Antibody Fv variants against a bacteriocin immunity protein

Target, the bacteriocin immunity protein from Lacticaseibacillus: MDEKQAIIVKMLELQHLFGEQTDGTAQMIVLKIKQAIDKLASKRTQGMNIGPQVRSIGYFIRDEMREHHYQLTLEQQTVLLDMESKALDIERKFQPGLALSRIIPF

Starting Fv, numbered sequentially along each chain: VH: QVQLVQSGAEVKKPGASVKVSCKASGYTFEYYFINWVRQAPGQGLEWMGWILAYVDLTNYAQKVQGRVTMTADTSTSTAYMDLRSLRSDDTAVYYCARSIPSSSDLALDVWGQGTTVTVSS VL: DIVMTQTPLSLSVTPGQPASISCKSSQSLLSSRGHTYLYWYLQKPGQPPQLLIYKASNRFSGVPDRFSGSGSGTDFTLKISRVEAEDVGIYYCMQGNLDSATFGQGTKVEIK

A model of the two together, with the target as the first chain:
């Protein structure tokens, strides 16, 4: 499994976990994940786009947690952090040293 | 509502190939793994591998590596398992089973009804 | 290669009595993230297998609470607190991840 495929599988897992809920925030997260997956699965998208797509999802979720007190299940939190950590490891290969400050604690 | 429906029974001679189909409904087919599991008469279960259609990814059990090809057609929500160079010990019921999109978890949560493949001379 | 060993291979139970099935793995099933990838399935006569327990101790949706899974590392147990006629069949444990999966030999449960 290459690095892009591995991240897409993580995005699919996270999408499944939010897709089990019916609230409006979960539905928006599912849509953002779908948009990221579709962009990464495009033949035009290169592996260097992984970091920006993962951050787009993570920033949206954290904004909902801060501004609307949205709460994640433990499993959603675990998968999100795993995905972000993997994306940072991949990004580090292109720009060593930049990625360490981008994981935001909950 | 989530359902996997498999093709009918097959009788084959040694050396032939068989292709079993598994049609999914009630969910977004390409986002979930389809696993294949077989069961010889009076025997236990043997995992054969999986396919994830969305990223065109497969993984095969070592014992069948080189003889099996797993494919999918997302336009018909159908997975296929093609087993070549059949031997009498390939006689079994072949199941397809769904698992959630997880990078580490392999819970087989929905199963097809099974397809009996008989290999005899 | 992880070998899964079930005991007993056959079990005859009086209705309403408890049943216990052991599953032992040749290697620890604990992941680096603290998850245990051990699963239990029931195959009723003439039917495909169905998922009962995932990640060692979690009941799958619709599974009665008389079924419980426990254990960690290499030693796992499925318990049925009160066996009913519908519980007849062959029980399999499975270890697995995306790299490989292996089943135990199965435990046939019958009503006597």
């Amino acid at each position: 499994m290459d690095e892009k495929q591995a991240i897409i599988v993580k995005m699919l897992e996270l999408q499944h976990l939010f897709g089990e809920q019916t609230d409006g925030t979960a539905q928006m997260i599912v849509l953002k994940i779908k948009q990221a997956i579709d962009k990464l699965a495009s033949k035009r998208t290169q592996g260097m786009n992984i970091g920006p797509q993962v951050r787009s999802i993570g920033y949206f979720i954290r904004d909902e947690m801060r501004e609307h007190h949205y709460q994640l299940t433990l499993e959603q939190q675990t998968v999100l952090l795993d995905m972000e950590s993997k994306a940072l490891d991949i990004e580090r290969k292109f720009q060593p040293g930049l990625a360490l400050s981008r994981i935001i604690p909950f | 509502q989530v359902q996997l429906v498999q093709s009918g029974a097959e009788v084959k001679k040694p050396g032939a190939s068989v292709k079993v189909s598994c049609k999914a409904s009630g969910y977004t087919f390409e986002y979930y793994f389809i696993n294949w599991v077989r069961q010889a008469p009076g025997q236990g279960l043997e995992w054969m591998g999986w396919i994830l259609a969305y990223v065109d990814l497969t993984n095969y059990a070592q014992k069948v590596q080189g003889r099996v090809t797993m494919t999918a057609d997302t336009s018909t929500s159908t997975a296929y398992m093609d087993l070549r160079s059949l031997r009498s010990d390939d006689t079994a019921v072949y199941y397809c089973a769904r698992s959630i999109p997880s990078s580490s978890d392999l819970a087989l949560d929905v199963w097809g009804q099974g397809t009996t493949v008989t290999v005899s001379s | 290669d992880i070998v899964m060993t079930q005991t007993p291979l056959s079990l005859s139970v009086t209705p309403g009595q408890p049943a216990s099935i052991s599953c032992k793995s040749s290697q620890s099933l604990l992941s680096s993230r603290g998850h245990t990838y051990l699963y239990w399935y029931l195959q009723k006569p003439g039917q495909p297998p169905q998922l009962l327990i995932y990640k060692a101790s979690n009941r799958f949706s619709g599974v009665p609470d008389r079924f419980s899974g426990s254990g960690s590392g290499t030693d796992f147990t499925l318990k049925i607190s009160r066996v009913e006629a519908e519980d007849v069949g062959i029980y399999y444990c499975m270890q697995g991840n995306l790299d490989s999966a292996t089943f135990g030999q199965g435990t046939k449960v019958e009503i006597k």

All structures and binding outcomes here are computational estimates, and none has been measured.

1. The first design makes VH S102R in CDR-H3 of the starting sequence, where the serine hydrogen-bonds to target E13. Predicted affinity is lower, so the starting sequence remains the parent. The variant has no reliably modelled binding arrangement. Arginine could in principle pair with glutamate, but it may be too long for a site where a short hydroxyl side chain already reaches.

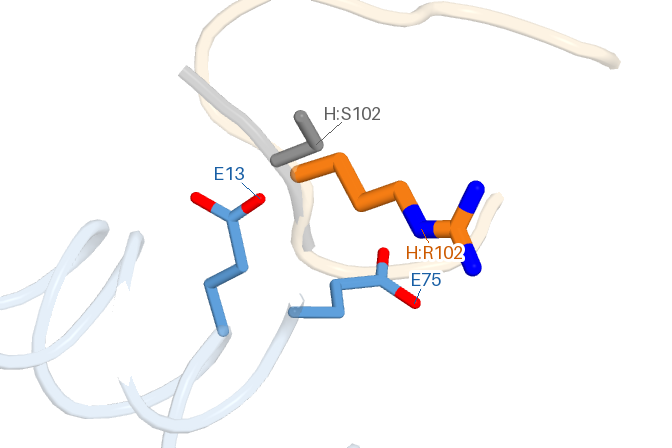
VH S102R near target E13 and E75, with the old side chain in gray, the new one in orange and target residues in blue. These views use one predicted model apiece and draw its polar contacts as dashes; a bond that most other predictions lack is treated as absent in the text.

2. VH I100T replaces a CDR-H3 isoleucine that rests against target H16. The substitution is expected to reduce affinity and is not kept. The modelled complex is too uncertain to assign new contacts. Threonine keeps the branched shape but is smaller and more polar, so it may offer the histidine ring too little nonpolar surface.

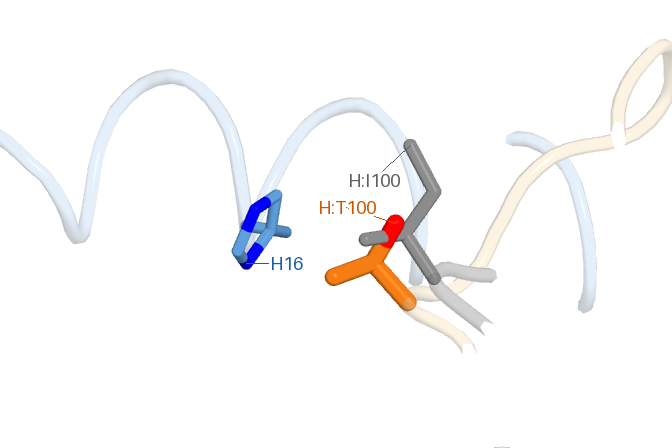
VH I100T beside target H16.

3. In CDR-H2, VH V55K changes a valine that lies against target Q5 and I8 and hydrogen-bonds to Q5 through its backbone. The result is a predicted loss, and valine stays. Where the lysine would sit is unclear, but a charged, flexible side chain is plausibly a poor match for the hydrocarbon surface of I8.

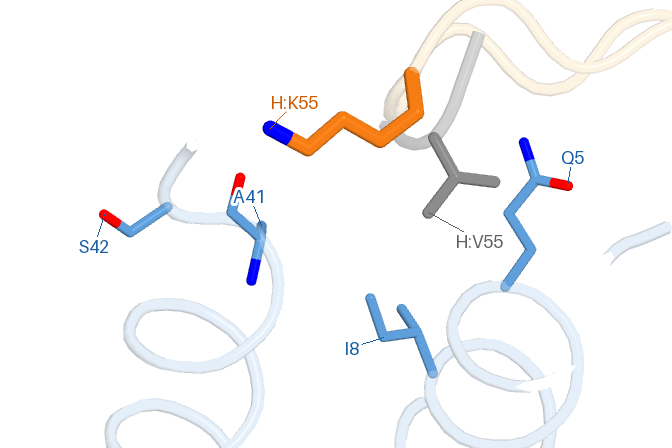
VH V55K laid onto the parent's pose, with target Q5, I8, A41 and S42.

4. VH I100E puts an acid in place of the isoleucine touching target H16. This is expected to hurt binding, and the parent sequence is unchanged. No dependable structure emerges. Glutamate can interact favorably with histidine, but together with the threonine design this suggests that the position prefers nonpolar contact with the ring.

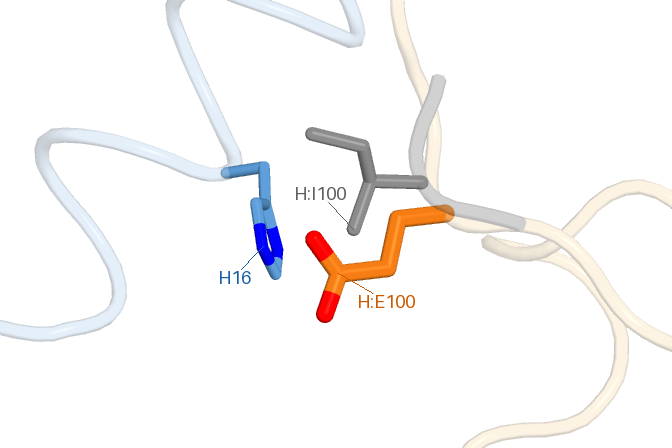
VH I100E beside target H16.

5. VH P101Y alters the CDR-H3 proline that contacts target L12, E13 and H16 and shares a main-chain hydrogen bond with E13. Predicted affinity falls, so proline is retained. The Fv cannot be placed on the target with confidence. Tyrosine is much larger and removes proline's restraint on the backbone, and either change could spoil the loop's fit against the helix.

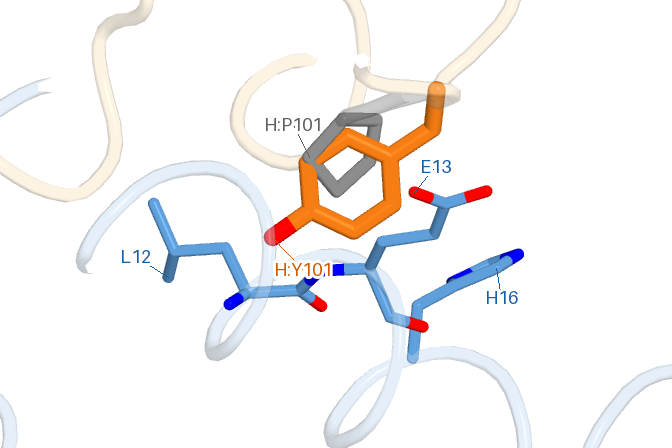
VH P101Y with target L12, E13 and H16.

6. Further along CDR-H3, VH S103H replaces a serine that hydrogen-bonds to target K10. The design is expected to bind less well and is set aside. Its contacts cannot be read from so uncertain a model. An imidazole ring may simply be too bulky to take the place of the small hydroxyl.

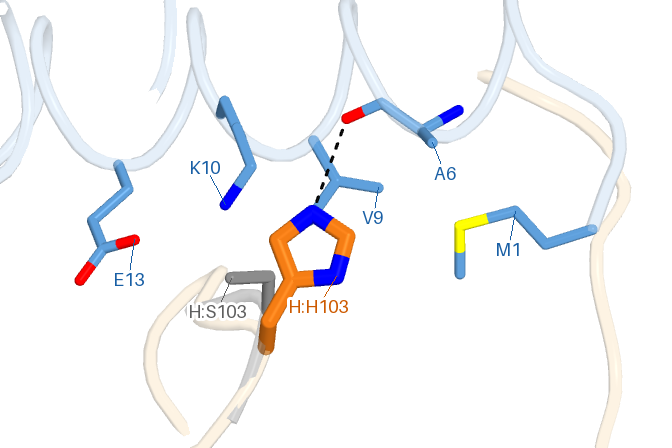
VH S103H with target M1, A6, V9, K10 and E13.

7. VH V55I adds a carbon to the valine that touches target Q5 and I8 and makes a backbone hydrogen bond to Q5. It is expected to enhance affinity, and this design becomes the parent sequence. Isoleucine still meets Q5 and I8, although the hydrogen bond is gone. Nearby, VH F33 gains contact with target V9, while VH Y54 loses contact with target I8. A slightly larger aliphatic group probably fills this patch better, without the charge that lysine brings.

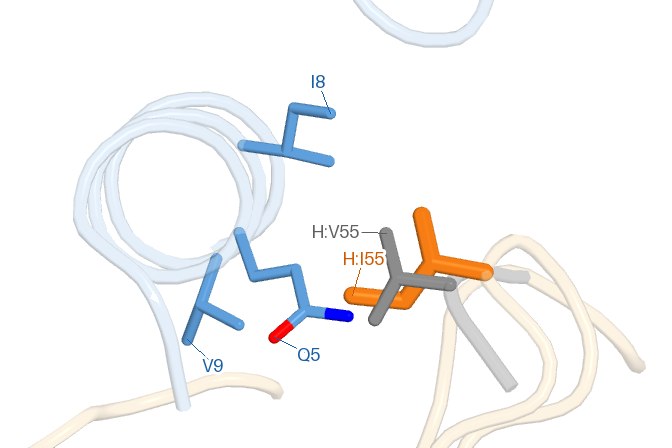
VH V55I with target Q5, I8 and V9.

8. On the VH V55I parent, VH Y54L changes the neighboring CDR-H2 tyrosine, which touches target I37 and hydrogen-bonds to target D38. Predicted affinity is higher, and the substitution is carried forward. Leucine gives up those interactions and settles against target L12. A compact nonpolar contact on the helix that CDR-H3 also engages may be worth more than a hydrogen bond that has to compete with water.

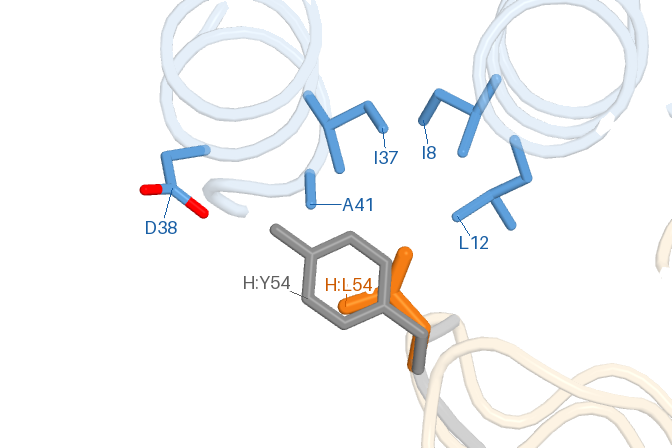
VH Y54L with target I8, L12, I37, D38 and A41.

9. VL Y37L substitutes a CDR-L1 tyrosine that makes no persistent contact with the target. The outcome is a predicted gain, so it joins VH Y54L/V55I in the parent sequence. Leucine has no lasting target contact either, and the differences appear elsewhere. VH S103 gains backbone and side-chain hydrogen bonds to target E13, VL H35 gains a hydrogen bond to target E75, and VH S102 loses its packing against E13. The effect is probably indirect, with the smaller side chain letting nearby loops settle differently.

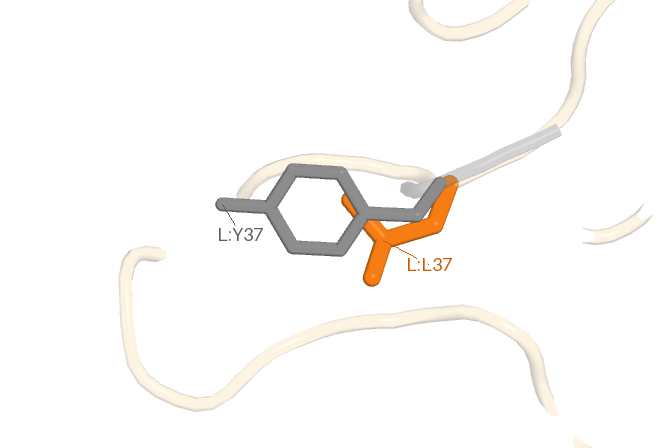
VL Y37L, with no target residue close enough to be drawn.

10. VH L52W introduces an indole ring in CDR-H2, where leucine sits against target L12. Predicted affinity is far lower, and leucine is kept. The prediction gives no trustworthy arrangement for the complex. Since VH L54 and VH P101 also converge on L12, there may be too little room for tryptophan.

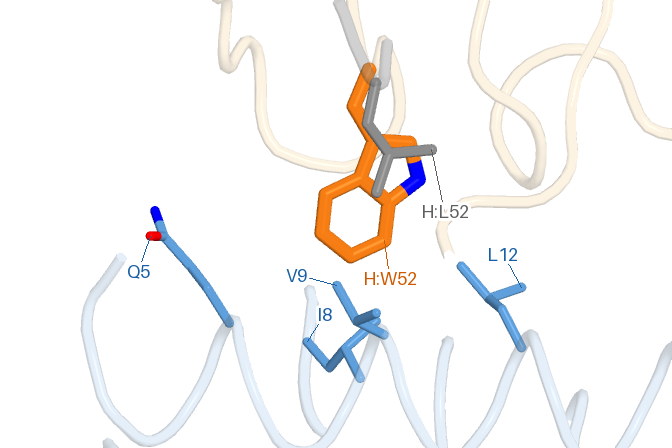
VH L52W with target Q5, I8, V9 and L12.

11. VH I100P exchanges the isoleucine against target H16 for proline. The substitution is expected to help and enters the parent sequence. Proline preserves the H16 contact, and VH Y32 in CDR-H1 picks up packing against the same histidine. Unlike threonine and glutamate, proline keeps this position nonpolar. Next to VH P101, it may also stiffen CDR-H3 in a shape that suits the helix.

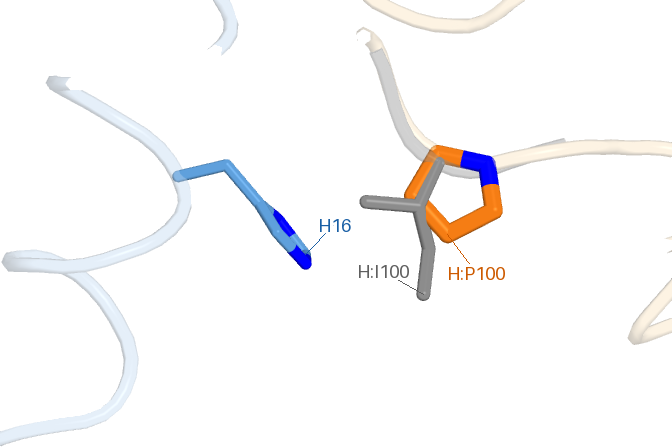
VH I100P beside target H16.

12. VH S102Y places an aromatic ring where serine hydrogen-bonds to target E13. A large predicted loss follows, and the parent sequence stands. Tyrosine instead lies against target H16 and hydrogen-bonds to it. VH P101 loses contact with E13, and VL R33 with target T78, although VH L54 now touches target I37 and VL R33 forms a salt bridge with target E75. As with arginine, the likely problem is size: a large residue seems to disturb the close approach of CDR-H3 to E13, which the new contacts do not make up for.

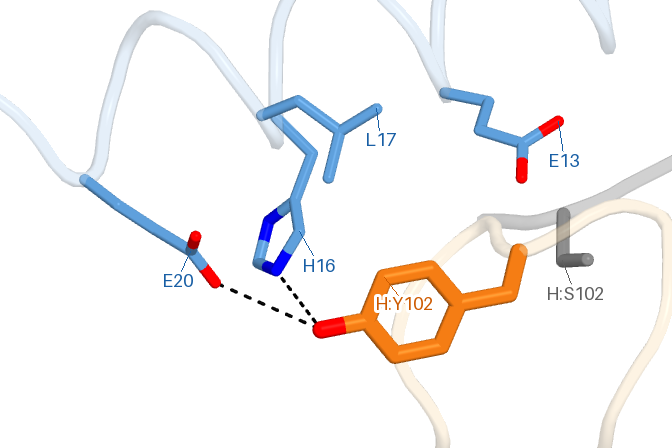
VH S102Y with target E13, H16, L17 and E20.

13. VH P101M swaps the proline that spans target L12, E13 and H16 for a flexible thioether side chain. It is expected to reduce affinity sharply and is dropped. Methionine reaches L12 and E13 but not H16. VH Y32 loses its hydrogen bond and packing with H16, and VH Y31 loses contact with L12. New contacts form between VH W50 and target M1, VH I55 and target L12, and VH L57 and target Q5. Taken with the tyrosine design, this suggests that proline's compact, rigid ring helps seat the binder around H16.

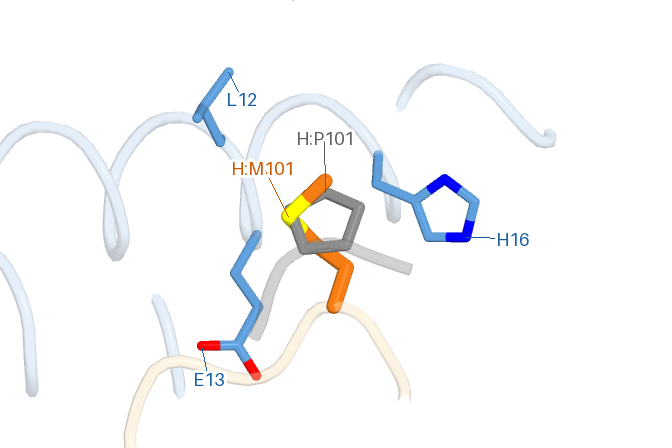
VH P101M with target L12, E13 and H16.

14. VH I55W enlarges the CDR-H2 residue that rests on target Q5 and I8. Predicted affinity is much lower, so isoleucine remains. Tryptophan touches the same residues, but VH L54 loses contact with target L12 and VL H35 loses its hydrogen bond to target E75. The ring may shift the Fv enough to loosen other parts of the interface, which would mean the site accepts the step from valine to isoleucine but not much more bulk.

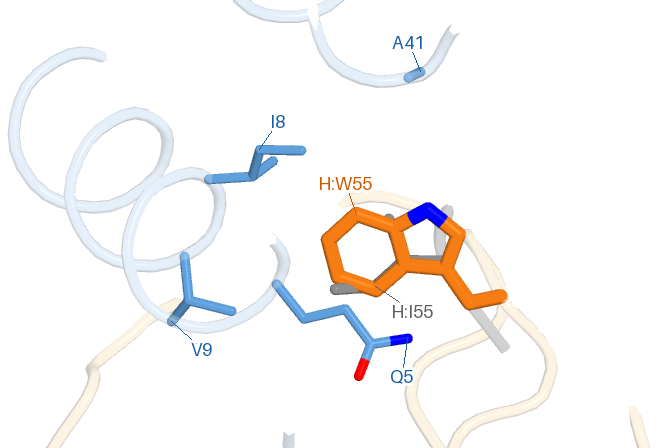
VH I55W with target Q5, I8, V9 and A41.

15. VH S103K replaces a serine that, in the current parent, hydrogen-bonds to target E13 through both backbone and side chain. This is expected to hurt binding considerably and is not adopted. Those bonds disappear, and the lysine lies close to the like-charged target K10. VH P101 gains a main-chain hydrogen bond with E13 and VH S102 gains packing there, while VL R33 loses contact with target T78. Charge repulsion probably adds to the cost of removing a small hydroxyl that histidine also fails to replace.

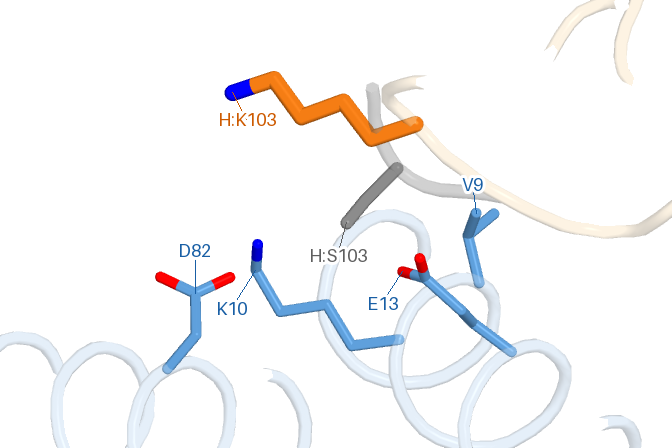
VH S103K with target V9, K10, E13 and D82.

The best design overall is design 11, which carries VH Y54L/V55I/I100P and VL Y37L. Its predicted affinity is far higher than that of the starting Fv, and its interface is modelled with confidence.

Its sequence: VH: QVQLVQSGAEVKKPGASVKVSCKASGYTFEYYFINWVRQAPGQGLEWMGWILALIDLTNYAQKVQGRVTMTADTSTSTAYMDLRSLRSDDTAVYYCARSPPSSSDLALDVWGQGTTVTVSS VL: DIVMTQTPLSLSVTPGQPASISCKSSQSLLSSRGHTLLYWYLQKPGQPPQLLIYKASNRFSGVPDRFSGSGSGTDFTLKISRVEAEDVGIYYCMQGNLDSATFGQGTKVEIK

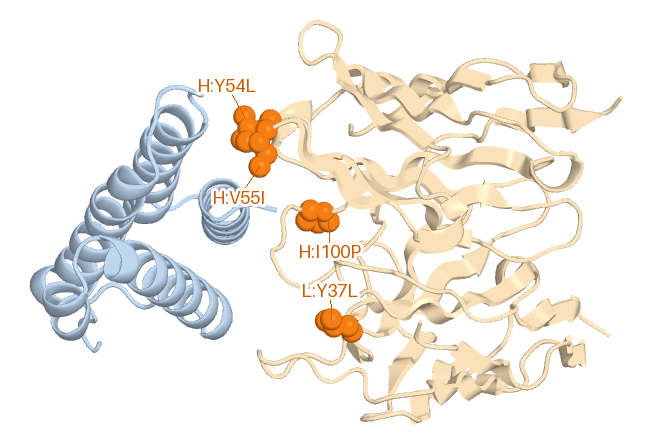
The whole final complex, with the target in pale blue, the binder in pale orange and the side chains that differ from the start as orange spheres.

Against this target, the predictions favor compact nonpolar side chains along the helical face bearing Q5, I8, L12 and H16. In CDR-H2, that means isoleucine at VH 55 against target Q5 and I8, and leucines at VH 52 and 54 against target L12. In CDR-H3, prolines at VH 100 and 101 cover the stretch from L12 to H16, supported by VH Y31 on L12 and VH Y32 on H16.

At target E13, the predictions favor small hydrogen-bonding residues, the serines at VH 102 and 103. The light chain complements the target's acids, with VL R33 forming salt bridges to E13 and D82 and VL H35 hydrogen-bonding to E75, although neither position is varied here. Leucine is preferred to tyrosine at VL 37, apparently through its effect on neighboring loops. Like charges remain close between VH D105 and target E13 and between VL R33 and target K10, at an untested cost.

The substitutions to avoid, by these predictions, are bulky aromatics at VH 52, 55, 101 and 102, polar or charged residues at VH 55 and 100, loss of the VH 101 proline, and larger or basic replacements for the VH 102 and 103 serines, especially a lysine beside target K10.